The target is an Hpt domain-containing protein from Sphingomonadales.

Target sequence: MALVRPSASSRRCAMQDVDQQRIAQLLTLLGEERLLALGEQFAAALRDLPTQPPAHIGEILHRLKGSAASLGFPGIAGHLAAAEIGDYQLPQLAGHADGIAPCLLAAIHEASRQR

Starting nanobody, numbered sequentially along its chain: QVQLVESGGGLVQAGGSLRLSCAASGRTFSISAMGWFRQAPGKEREIVGAILLNLDFPYYADSVRGRVTISRDYAQNTVYLQMNSLKPEDTAVYYCAAKASDNLEDFPSDGGYDYWGQGTQVTVSS

Every structure described here, and every gain, loss or lack of change in binding, is computed rather than measured.

## Step 1: positions 99 and 101

The binder's CDR3 takes two swaps, K to L at position 99 and S to D at position 101. Neither original residue touches the target steadily. Predicted affinity is much lower. The new residues make no steady contact either, but binder N103 loses its hydrogen bond to target Q25, so the swaps may disturb the loop's shape.

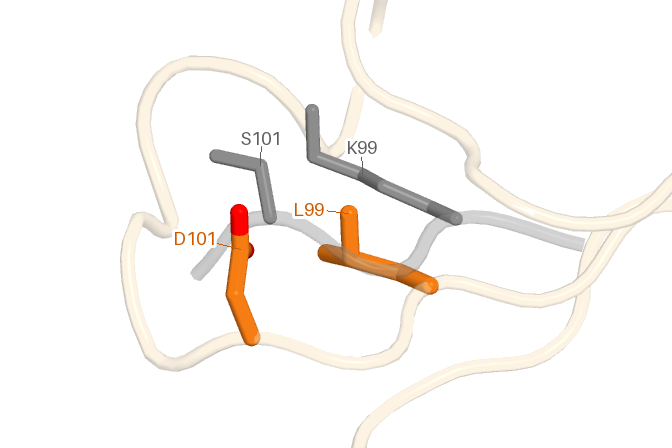
Binder swaps K99L and S101D, with old side chains gray and new ones orange; target residues, blue in these close-ups, are too distant to appear. Throughout, dashed lines are the polar contacts of just the one model drawn; the discussion ignores those that don't recur across predictions.

## Step 2: positions 55, 57 and 102

This step combines L to R at position 55, F to L at position 57 and D to Q at position 102. In CDR2, L55 rests against target S67, S70 and L71, and F57 against target L30, R34 and L38. In CDR3, D102 forms a salt bridge and a backbone hydrogen bond with target R22.

The variant is a far poorer predicted binder, with no reliable placement on the target. A charged arginine may suit the leucine's partly nonpolar site badly, though any of the swaps could contribute.

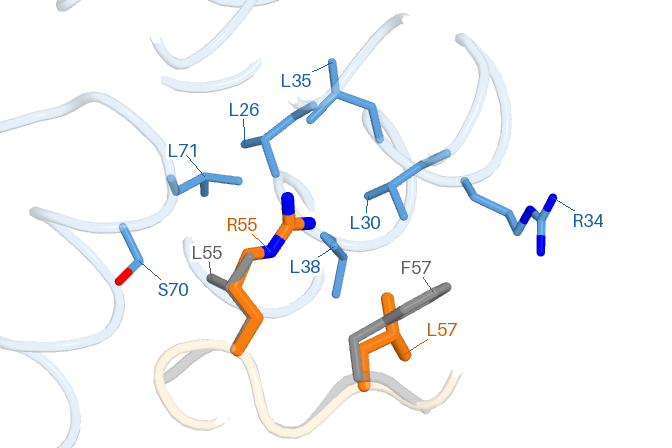
L55R and F57L overlaid on the earlier pose, near target L26, L30, R34, L35, L38, S70 and L71.

## Step 3: positions 54 and 57

Next come N to T at position 54 and F to Y at position 57. N54 lies against target G66 and hydrogen-bonds to S70 and, through backbone, to S67, while F57 covers target L30, R34 and L38.

The pair is predicted to be strongly deleterious. T54 keeps the asparagine's contacts, but Y57 no longer reaches target L38. The added hydroxyl may displace the ring, although threonine's branching could also matter.

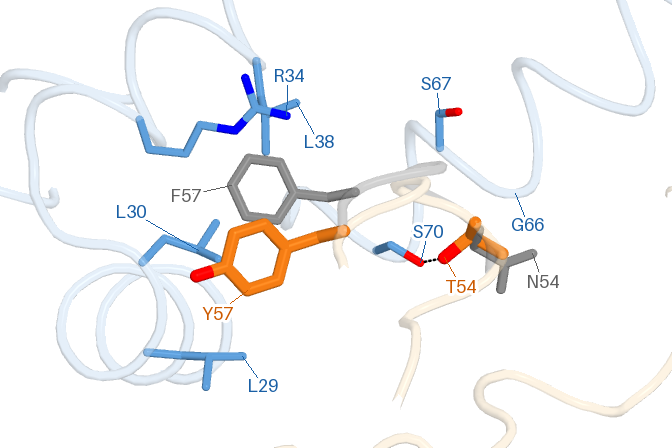
N54T and F57Y with target L29, L30, R34, L38, G66, S67 and S70.

## Step 4: positions 104 and 107

CDR3 changes from L to H at position 104 and from F to Y at position 107. L104 nestles against target R22, Q25 and L26, and F107 against target L29.

Predicted affinity is far lower, and the binding mode becomes uncertain. Both swaps bring polar groups toward target leucines, which probably prefer hydrocarbon neighbors.

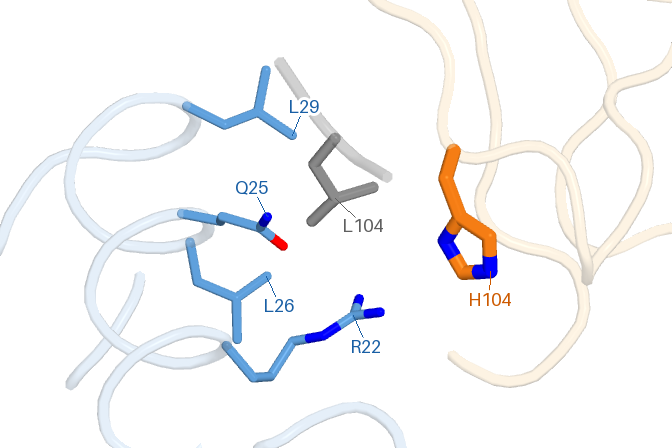
L104H superimposed on the earlier pose, beside target R22, Q25, L26 and L29.

## Step 5: positions 52 and 107

Here L to Y at position 52, in CDR2, accompanies F to Y at position 107. L52 only grazes target L29, the residue F107 leans on.

This is a much poorer predicted binder, lacking a dependable pose. Two tyrosines may crowd that leucine. Y107 is shared with step 4, making it a suspect, but it is not tested alone.

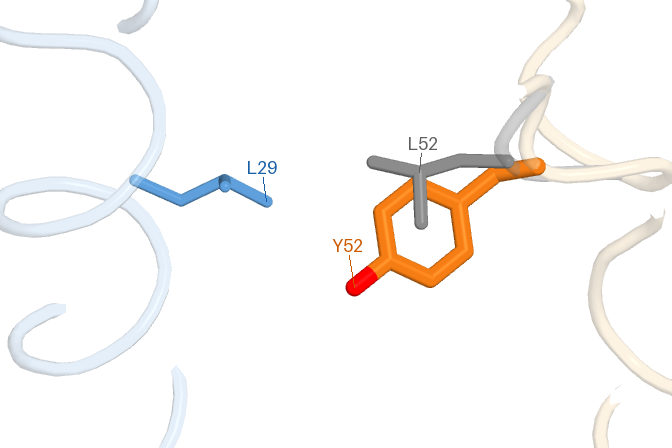
L52Y placed on the earlier pose, next to target L29.

## Step 6: position 57

The single swap is F to E at position 57, replacing the ring that lies against target L30, R34 and L38.

The change is predicted to be beneficial, and this design becomes the running best. E57 still contacts all three residues and adds a salt bridge to target R34. Its carbon stem likely preserves enough packing while its tip pairs with the arginine's charge.

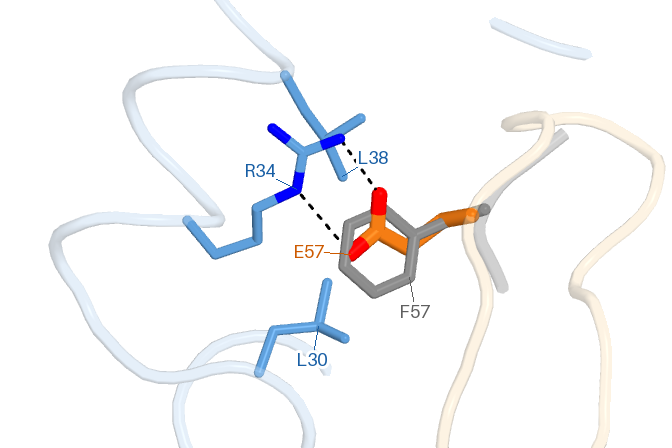
F57E among target L30, R34 and L38.

## Step 7: positions 55, 59 and 104

The running best receives L to Q at position 55, Y to M at position 59 and L to I at position 104. L55 touches target S67, S70 and L71; Y59 touches target L29; and L104 touches target R22, Q25 and L26.

Together the swaps are predicted to be highly deleterious, and no convincing complex emerges. Altering the polarity or shape of three packing residues may spoil the fit, but their effects cannot be separated.

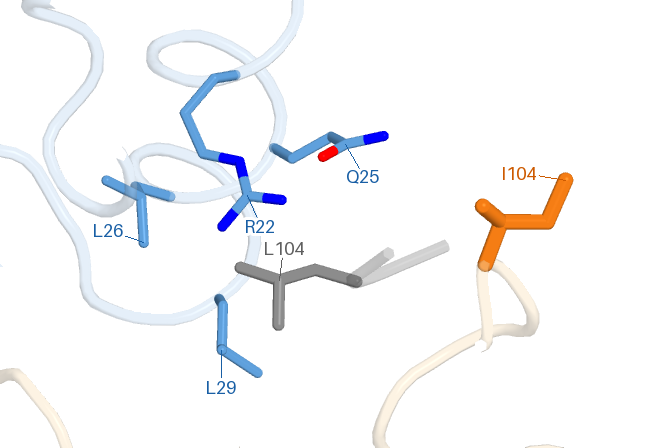
L104I overlaid on the earlier pose, with target R22, Q25, L26 and L29.

## Step 8: position 102

D to Q at position 102 now appears alone, removing the charge that pairs with target R22.

The swap is predicted to be neutral and is not kept. The salt bridge goes, but the backbone hydrogen bond stays. Binder L55 gains contact with target L26, and binder L104 a backbone hydrogen bond to target Q25. Either these compensate or the bridge contributes little.

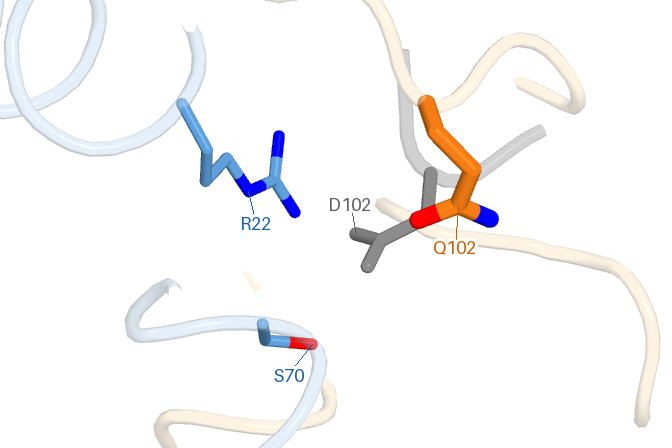
D102Q with target R22 and S70.

## Step 9: positions 54 and 105

This step pairs N to D at position 54 with E to N at position 105. N54 contacts target G66, S67 and S70, while E105 in CDR3 just brushes target Q25.

Predicted affinity is higher, and both swaps join the running best. Contacts at these positions are unchanged. Elsewhere, binder L104 gains a backbone hydrogen bond to target Q25, and binder D102 loses its salt bridge to target R22. Aspartate may accept the serine's hydrogen bond more strongly, but neither swap can be credited individually.

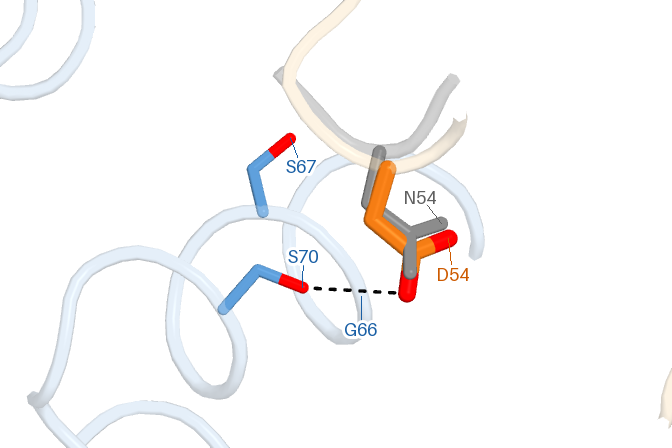
N54D against target G66, S67 and S70.

## Step 10: position 105

The swap is N to H at position 105, where asparagine makes only glancing contact with target Q25.

Predicted affinity is about the same, so N105 stays. Histidine also merely skims Q25, suggesting that this position contributes little directly.

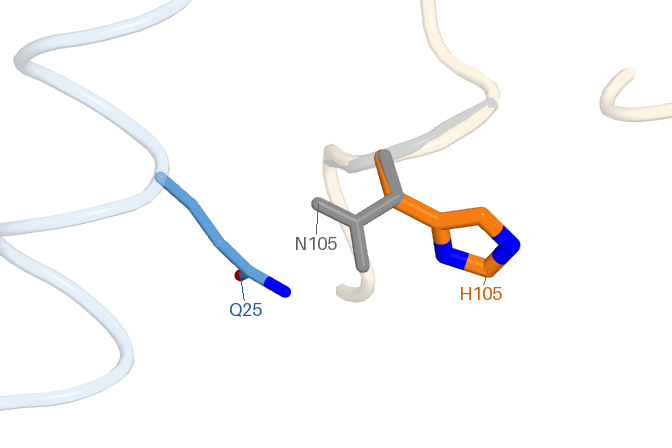
N105H near target Q25.

## Step 11: positions 54 and 105

D to I at position 54 comes with N to D at position 105. D54 sits on target G66 and hydrogen-bonds to S67 and S70, whereas N105 hardly reaches target Q25.

The result is a far poorer predicted binder with no trustworthy pose. Isoleucine cannot form side-chain hydrogen bonds and, like threonine in step 3, branches close to the backbone. It is the likelier cause, though D105 may contribute.

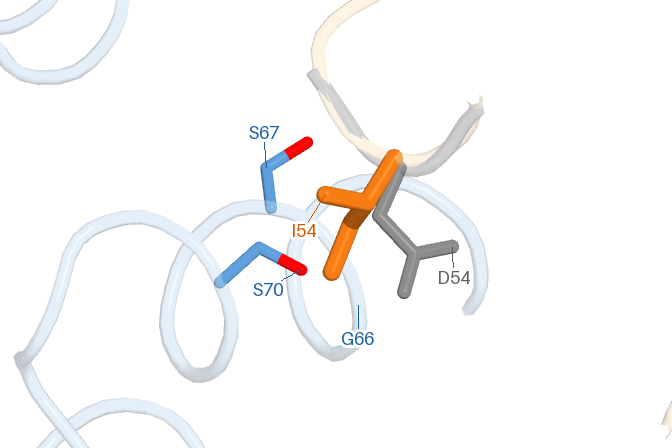
D54I superimposed on the earlier pose, by target G66, S67 and S70.

## Step 12: position 103

N to D at position 103 alters a CDR3 residue that hydrogen-bonds to target Q25.

The effect is predicted to be neutral, and the running best keeps N103. Aspartate retains the bond, probably because it has a similar shape and can also accept a hydrogen from glutamine.

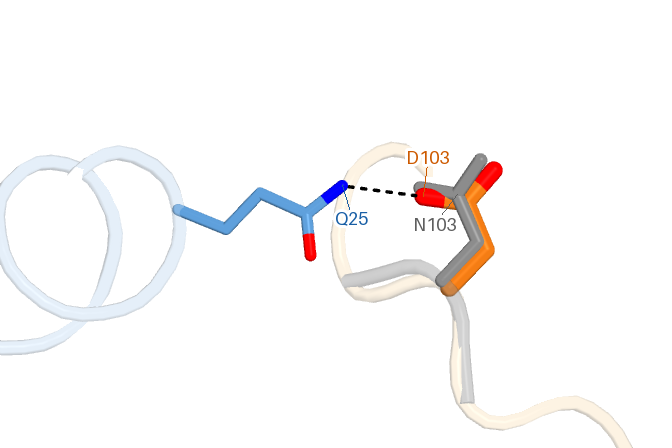
N103D beside target Q25.

## Step 13: positions 29, 107 and 108

The binder takes F to D at position 29 in CDR1, with F to L at position 107 and P to K at position 108 in CDR3. Of the originals, only F107 steadily touches the target, at L29.

Predicted affinity is much lower. L107 keeps that contact and binder L52 joins it. However, binder D102 and L104 lose their hold on target R22, and binder N103 its bond to target Q25. Removing a possibly buried phenylalanine and a rigid proline may reshape the loops.

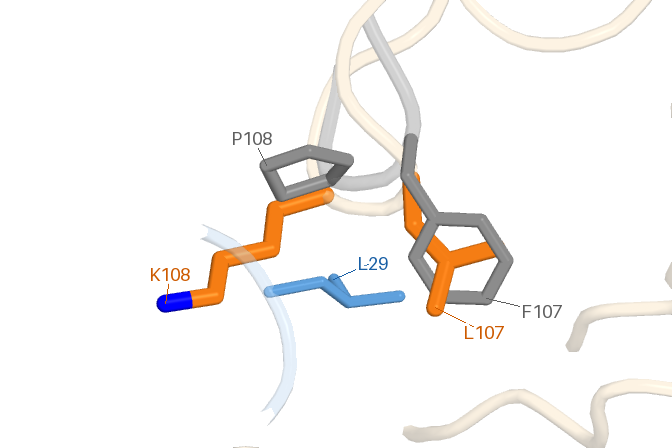
F107L and P108K with target L29.

## Step 14: positions 55, 102 and 103

The swaps are L to M at position 55, D to W at position 102 and N to T at position 103. L55 meets target S67, S70 and L71, while D102 and N103 hydrogen-bond to target R22 and Q25, respectively.

The combination is predicted to be severely deleterious, leaving the binder's placement unclear. Tryptophan may be too bulky beside R22 and threonine too short to reach Q25, but methionine could also share the blame.

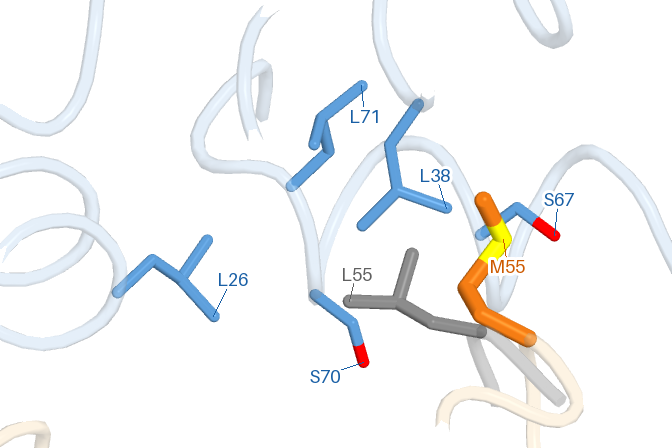
L55M placed on the earlier pose, among target L26, L38, S67, S70 and L71.

## Step 15: positions 32, 53 and 107

S to E at position 32 in CDR1 joins L to W at position 53 in CDR2 and F to L at position 107. S32 and L53 have no steady target partner, and F107 rests on target L29.

This design is a better predicted binder and becomes the running best. E32 forms a salt bridge with target R22, binder L107 and L52 both press against target L29, and W53 makes no steady contact. The new charge pair is a plausible reason, though no swap is isolated. The result also suggests that L107 was not the main problem in step 13.

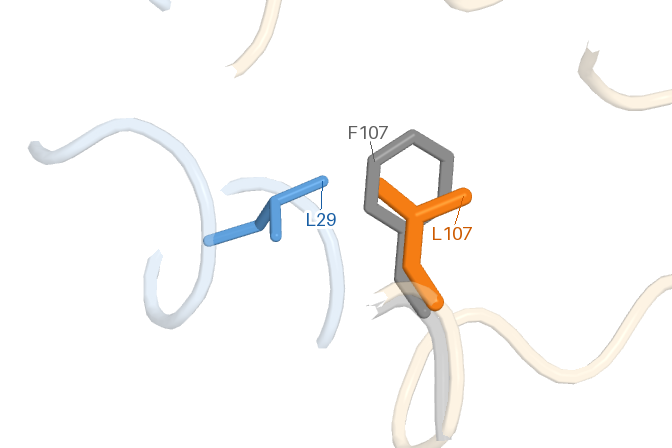
F107L next to target L29.

## What the target wants

The best design overall carries the swaps from steps 6, 9 and 15, and is a far better predicted binder than the starting nanobody.

Final sequence: QVQLVESGGGLVQAGGSLRLSCAASGRTFSIEAMGWFRQAPGKEREIVGAILWDLDEPYYADSVRGRVTISRDYAQNTVYLQMNSLKPEDTAVYYCAAKASDNLNDLPSDGGYDYWGQGTQVTVSS

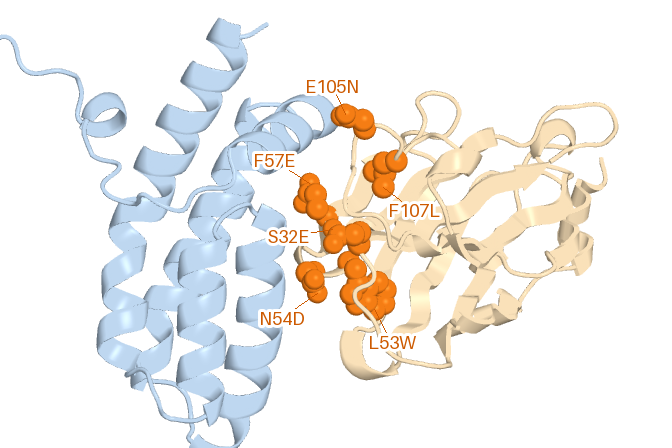
The final complex, target pale blue and binder pale orange, with side chains that differ from the start as orange spheres.

The predictions favor acidic side chains facing the arginines of this helical site: binder E57 at target R34, the best-isolated gain, and probably binder E32 at target R22. They also favor nonpolar packing on the target's leucines. Binder L52, Y59 and L107 surround target L29, binder L55 reaches target L26, L38 and L71, and binder L104 covers target L26.

Short polar residues, asparagine or aspartate, suit binder position 54 by target G66 and S67, and binder position 103 by target Q25. Binder position 102 bonds to target R22 through backbone and need not be charged, while position 105 accepts asparagine or histidine.

The predictions argue against replacing binder L55 or L104, placing tyrosine at 52, 57 or 107, putting threonine or isoleucine at 54, or disturbing possible loop supports such as binder F29, K99, S101 and P108. These cautions all come from combined swaps, so each remains tentative.